Substitutions in a nanobody designed against a bacterial HNH domain-containing protein

The target is a bacterial HNH domain-containing protein: MPISMESLEIGKKYDRDALSLVWGYKGRQAISRGIITPANDHKIILFVTKIKQKSDTQYNDYFIEEGLLHMEGEISHFNDQRLINAEINNESIFLFYRDIHHTYFTYYGRVFLVDFKINSDKPSIFILSTSVSLFVSASALSTEQNKTSLIEREFIADKEGDKKVKIHVSYERSLKNRAKAIEIHGTTCKACNFNFDKFYGKDLAKNFIEVHHVIPLSDIKEGTIIDPSKDLVPLCSNCHSMIHRRRDRVMEVEDLQQIIEVNKKG

The starting nanobody, numbered sequentially rather than by an antibody scheme, is: QLQLVESGGGLVQAGGSLRLSCTASGSIKVAGWFRQGPGKEREFVASIYWSDGDTYYVDSVKGRFTISRDNAKNTLYLQMNSLKSEDTAVYYCAAISSDDPDGLLHWGKGTRVTVSS

Co-folded model of the target and the binder:
Amino acid sequence: MPISMESLEIGKKYDRDALSLVWGYKGRQAISRGIITPANDHKIILFVTKIKQKSDTQYNDYFIEEGLLHMEGEISHFNDQRLINAEINNESIFLFYRDIHHTYFTYYGRVFLVDFKINSDKPSIFILSTSVSLFVSASALSTEQNKTSLIEREFIADKEGDKKVKIHVSYERSLKNRAKAIEIHGTTCKACNFNFDKFYGKDLAKNFIEVHHVIPLSDIKEGTIIDPSKDLVPLCSNCHSMIHRRRDRVMEVEDLQQIIEVNKKG
Amino acid sequence: QLQLVESGGGLVQAGGSLRLSCTASGSIKVAGWFRQGPGKEREFVASIYWSDGDTYYVDSVKGRFTISRDNAKNTLYLQMNSLKSEDTAVYYCAAISSDDPDGLLHWGKGTRVTVSS
């Protein structure tokens, strides 16, 4: 049965009894699972508890930081592919979260899958953002090592308006594409050859580099497939800022390289 | 079995007001109102937690409808103001008993509200 999220308010508290009433289910048993997929609907509902009863499966679920949830999937893997494909299938994921079992859930609204790791012999891992702007901000600051939450700088919140759904698919693939681009290209600036580890030392820099989209994120059409070897390049912060200096079009990396070489002579 | 009996339905002109009542035979944890318009599916209108009085509304009725309860009378109310023709429906009381370990939703038989232009 299709359900409505219209009467729910972000930050308000609910238990399963209240939600089963709002949605018109026969009782709370219809929504007693951690992942609910209402029939004939395009919604995925997550009920996440950090500290579970001893008798329950001890999934490792917690907020990594404000706005970024680490969640384990079902042992059965039944909904793994549905979560992965939610944005492509035009399905929305909604979060109800609580720290402790047998308390009210807080409604976080719609959330976005930003990363995942599929496992076969243990639960898969899903990383979910509670806000596009929080995810973009965290990614812009988090170019640090071992953090896969990075988002391209030019995908700044001021450009995200009309492309929200498409951008969230890009976010998920962007985290994977960023990691692959760094694996392929390394952490040395393609424009000026600056390397943060070499200049500031590994202990401070920790493999820091920014990743530039050759085609601006604002120009990416729905369904565009990003190739990390061709479409992504590492740039230092100075060159990444300079390559976006023009407001009418994005400069080619090769053009910036040439500008740098010309000015070295001077 | 929790029994729910609605009353207060009737004919009212657009812009008018009406108050629905629902008397329950037993303890309530959460209760609410649904409505079903002609040829439409039943839809949620409002709900209230019995213990603290916290309320929830569908957007189309916010500011016009007020849900409330009276603990002494074990009665749920829906005050409907600024009524519109699209509010014409059969209104159903629904509740979950605080004593029900399965949390089953119980329904009243409904009361008809007709808003004339």

All structures and binding effects described here are computed predictions, not experimental observations.

The first mutant carries Gly103Asn and Leu105Tyr. Binder Gly103 only grazes the target, while Leu105 rests against target Leu21 and Gly24 and shares a backbone hydrogen bond with Lys26. Predicted binding moves steeply downward. No reliable bound arrangement emerges; either larger side chain may crowd the interface.

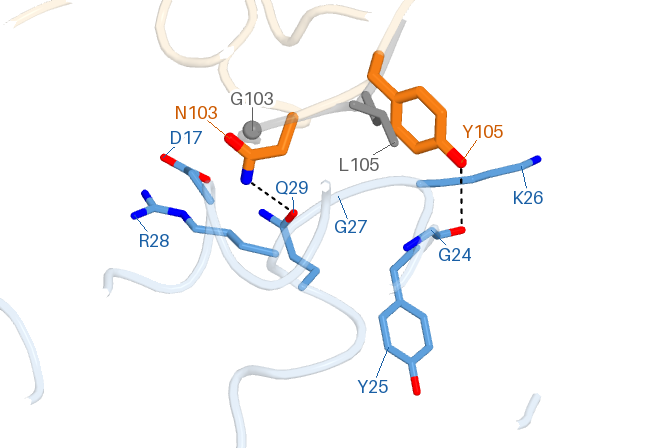
Leu105Tyr and Gly103Asn near target Asp17 and Gly24 through Gln29, with old side chains gray, new ones orange and target residues blue. Only one of the repeated predictions is pictured each time, with dashes for its possible hydrogen bonds; the text follows the consensus of the predictions, so the two can differ.

Pro101Gln and Leu105Trp replace the same leucine and a proline whose backbone hydrogen-bonds to target Arg28. Here the substitutions greatly lower predicted binding. The nanobody again cannot be placed with confidence. Both mutants put an aromatic ring at position 105, suggesting limited room, although neither isolates that change.

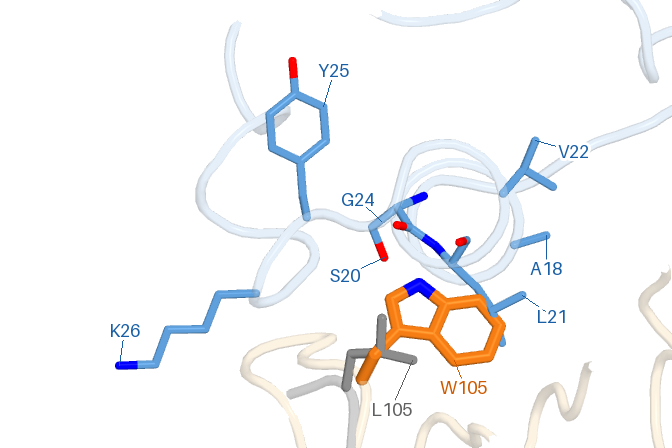
Leu105Trp, overlaid on the parent's pose, near target Leu21, Gly24 and Lys26.

Lys29Ser removes salt bridges to target Asp15 and Asp17, while Tyr49Lys replaces a ring that hydrogen-bonds to Asp15 and also touches Ala18 and Tyr104. Set against the parent sequence, this mutant is a stronger predicted binder. Ser29 hydrogen-bonds to Asp17, Lys49 forms a salt bridge with Asp15, and binder Asp52 and Asp102 gain hydrogen bonds to target Tyr104 and Arg28, respectively. The positive charge may meet this acidic patch better from position 49. Both substitutions enter the parent sequence.

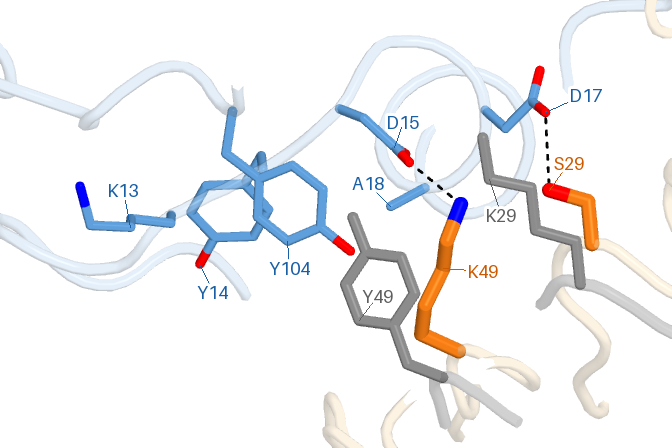
Tyr49Lys and Lys29Ser beside target Asp15, Asp17, Ala18 and Tyr104.

Asp54Ile changes a residue now only brushing target Lys12 and Lys13, and Pro101Glu changes the proline bonded to target Arg28. The computed effect on binding is favorable. Ile54 settles against target Tyr104, as do binder Lys49 and Asp52, while Glu101 keeps the backbone bond. Covering the aromatic ring plausibly helps, though the two contributions are not separated. Both substitutions are carried forward.

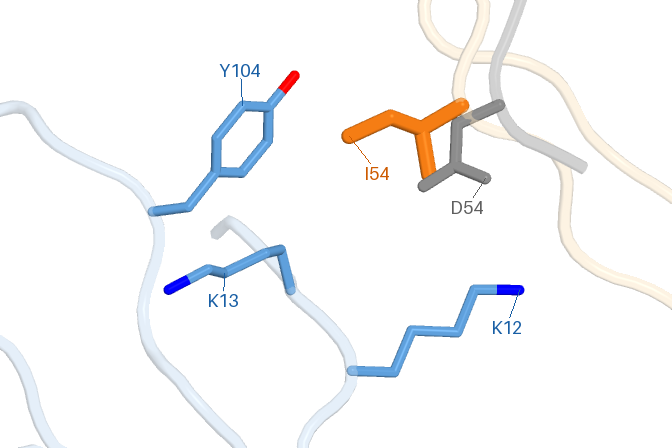
Asp54Ile beside target Lys12, Lys13 and Tyr104.

Ser47Thr alters a residue at the fringe of target Leu21 and Val22, and Lys49Gly removes the side chain contacting Asp15 and Tyr104. All told, the mutant is predicted to bind far more weakly. Thr47 adds little, Gly49 makes no lasting contact, and binder Asp52 and Ile54 no longer lie against Tyr104. The lysine probably supports this cluster as well as supplying a salt bridge.

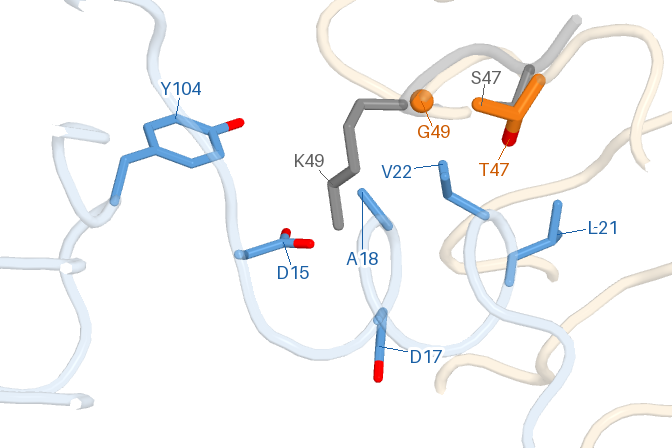
Lys49Gly and Ser47Thr near target Asp15, Leu21, Val22 and Tyr104.

In Gly32Pro with Asp52Asn, the original glycine scarcely reaches target Leu21, and the aspartate touches and hydrogen-bonds to target Tyr104. The direction of predicted binding is sharply downward. Without a dependable complex, contacts cannot explain why; proline may distort the backbone, or the lost charge may matter.

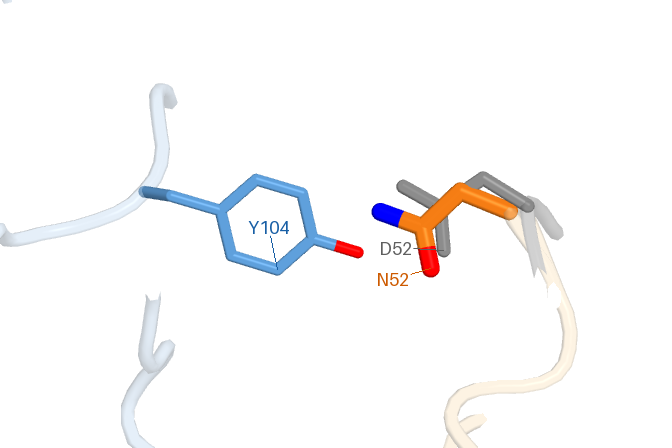
Asp52Asn, overlaid on the parent's pose, beside target Tyr104.

Val30Thr affects a side chain nestled against target Asp17, Ala18 and Leu21, and Gly103Gln a glycine now sharing a backbone hydrogen bond with target Arg28. Here modelled binding falls greatly. Thr30 retains only a glancing contact with Asp17. Gln103 leans on Arg28, but the backbone bonds from binder residues 100 through 103 disappear. A hydroxyl may suit the nonpolar patch poorly, and glutamine may reshape the loop.

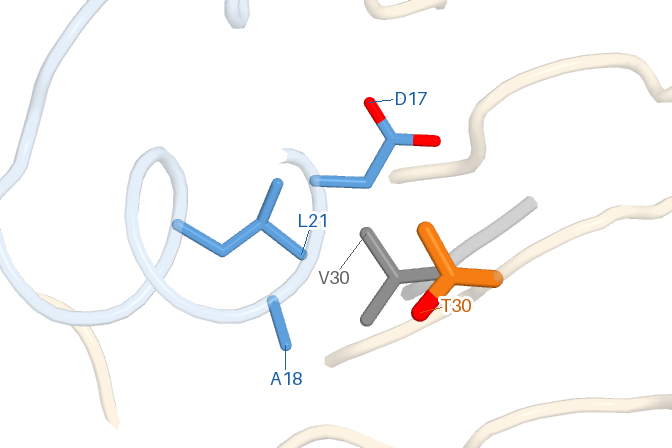
Val30Thr beside target Asp17, Ala18 and Leu21.

Ser51Gly and Ile54Leu change two neighbors of target Tyr104, the serine skimming it and the isoleucine resting on it. Compared with the parent sequence, the mutant is a roughly equivalent predicted binder and is not retained. Gly51 has no persistent contact, while Leu54 covers Tyr104 and reaches target Lys13. The exact branching at position 54 appears unimportant.

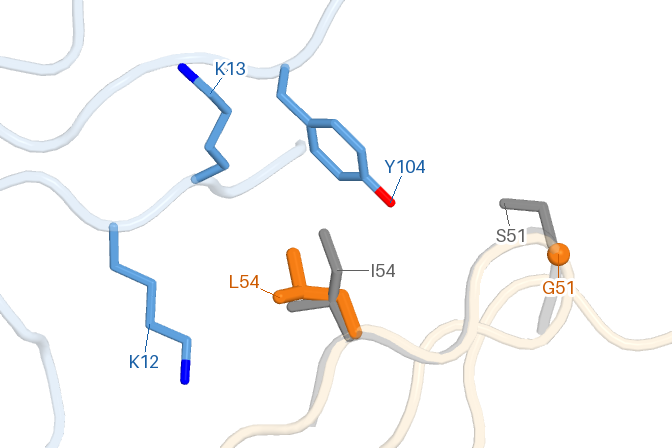
Ile54Leu and Ser51Gly near target Lys12, Lys13 and Tyr104.

Ile96Val shortens a side chain lying against target Asp17, and Gly103Leu enlarges the glycine bonded to target Arg28. The predicted effect on binding is strongly unfavorable, and no trustworthy placement is found. Loss of glycine is a recurring suspect, although the smaller valine could contribute.

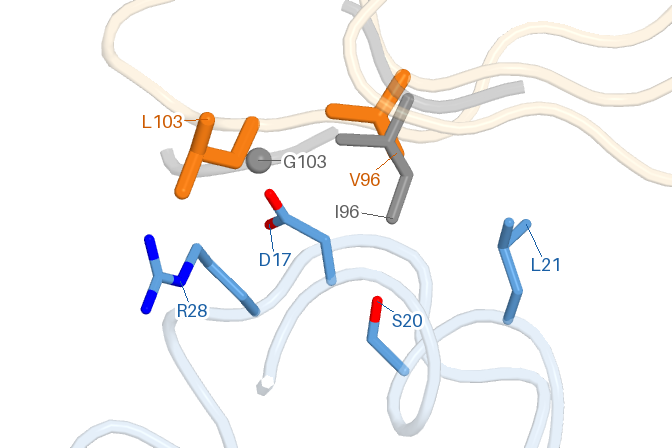
Gly103Leu and Ile96Val near target Asp17, Ser20, Leu21 and Arg28.

Ser47Ile replaces the serine bordering target Leu21 and Val22, and Asp52Leu the hydrogen-bond partner of target Tyr104. Overall, the mutant is expected to bind much more weakly. Ile47 reaches both nonpolar residues, but binder Phe44 loses Leu21 and Val30 loses target Ala18. Leu52 touches Tyr104 without a hydrogen bond. The added bulk may displace existing contacts, and the result also fits a preference for aspartate at 52.

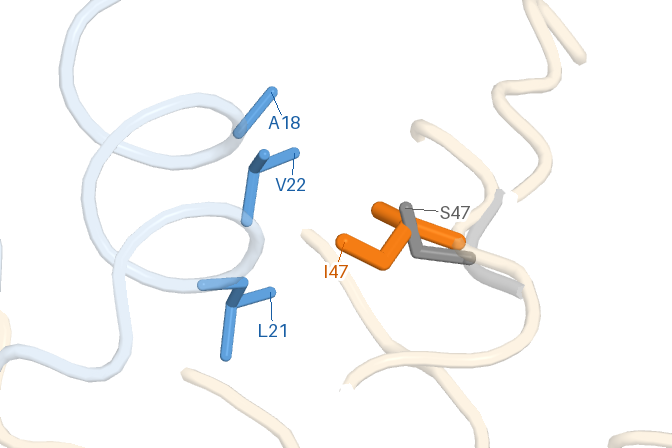
Ser47Ile beside target Ala18, Leu21 and Val22.

Glu101Gln and Gly103Val alter two residues whose backbones bond to target Arg28. Predicted binding shifts downward. Val103 keeps its bond and touches target Arg28 and Gln29, and binder Ser97 gains a bond to Arg28, but residues 100 through 102 lose theirs. The loop seems to accommodate valine only by rearranging.

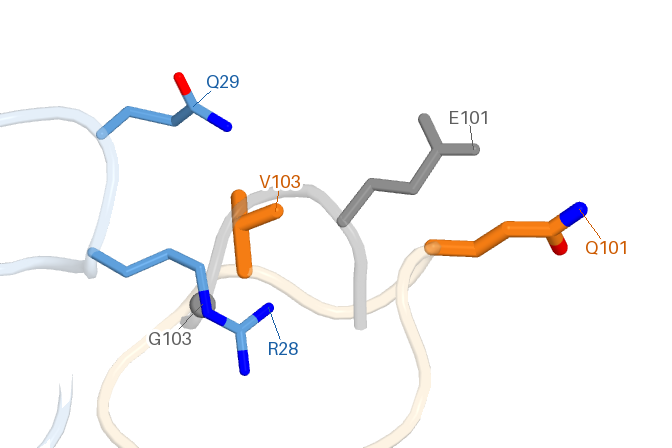
Gly103Val and Glu101Gln beside target Arg28 and Gln29.

Ser29Phe removes the hydroxyl of a residue hydrogen-bonded to target Asp17, and Ala95Leu enlarges one marginally contacting target Leu21. Here the pair lowers predicted binding severely. The complex is too uncertain to assign contacts, but crowding at either site is plausible.

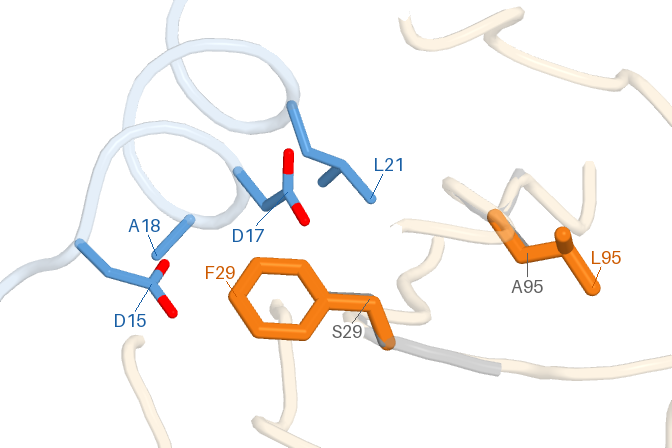
Ser29Phe and Ala95Leu, overlaid on the parent's pose, near target Asp15, Asp17 and Leu21.

Glu101Ser changes a backbone partner of target Arg28, while Leu104Glu changes a binder residue lightly touching target Lys26 and Gly27. Set against the parent sequence, this mutant is predicted to bind about equally and is not adopted. Both contact patterns persist, suggesting that neither side chain contributes much.

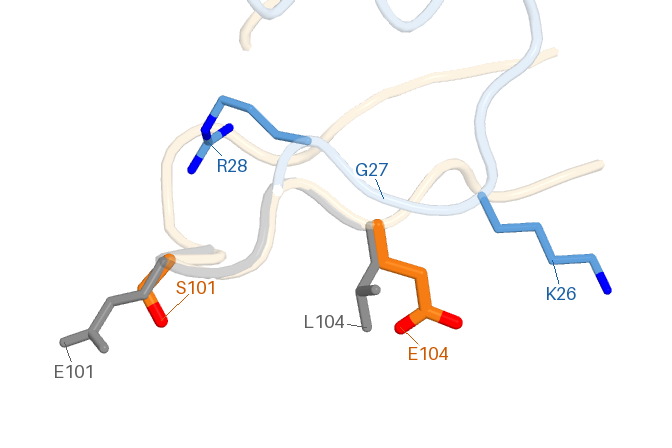
Glu101Ser and Leu104Glu near target Lys26, Gly27 and Arg28.

Ile54Arg and Glu101Ala replace residues contacting target Tyr104 and Arg28, respectively. The computed effect on binding is essentially null, and the parent sequence stands. Arg54 lies against target Lys13 and Tyr104, probably using its aliphatic stem much as leucine does. Ala101 preserves the backbone bond.

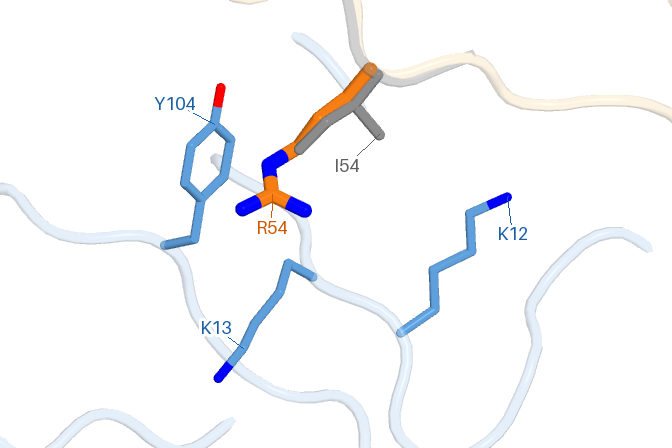
Ile54Arg beside target Lys12, Lys13 and Tyr104.

Ser29Pro and Glu101Asp replace hydrogen-bond partners of target Asp17 and Arg28, respectively. All told, the mutant binds far more weakly in the prediction. Pro29 has no stable contact, binder Val30 loses target Ala18, and residues 100, 101 and 103 lose their bonds to Arg28. Each substitution may disturb its own loop, but their shares are unresolved.

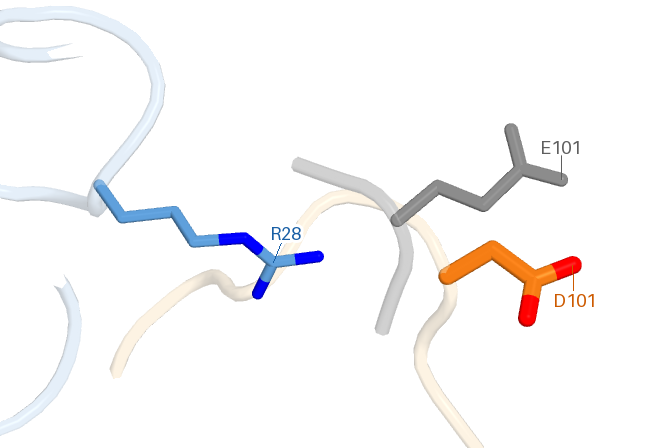
Glu101Asp beside target Arg28.

The best design carries Lys29Ser, Tyr49Lys, Asp54Ile and Pro101Glu, has a confidently modelled interface, and is predicted to bind far better than the starting nanobody: QLQLVESGGGLVQAGGSLRLSCTASGSISVAGWFRQGPGKEREFVASIKWSDGITYYVDSVKGRFTISRDNAKNTLYLQMNSLKSEDTAVYYCAAISSDDEDGLLHWGKGTRVTVSS

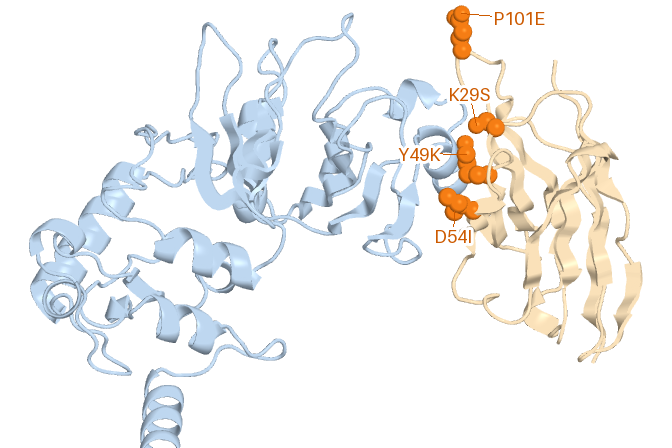
The final complex, with the target pale blue, the binder pale orange and the side chains that differ from the start as orange spheres.

The predictions favor a binder that meets target Asp15 with lysine at 49 and target Asp17 with a small polar residue at 29. Around target Tyr104 they favor aspartate at 52 and a side chain with ample aliphatic surface at 54, where isoleucine, leucine and arginine all appear acceptable. The nonpolar patch around target Leu21 is covered by binder Val30, Phe34, Phe44 and Leu105, while the unvaried Tyr56 and Lys62 engage the target's Lys12 to Tyr14 strand and Glu9, respectively. Target Arg28 is held by the backbone of binder residues 100 through 103, best with glycine at 103 and with glutamate, serine or alanine at 101.

Because substitutions come in pairs, individual liabilities remain inferences. With that caution, the predictions favor keeping Lys49, Asp52 and Gly103 and avoiding aromatic rings at 105, a polar residue at 30, proline at 29 or 32, and bulky nonpolar groups at 29, 47 or 95.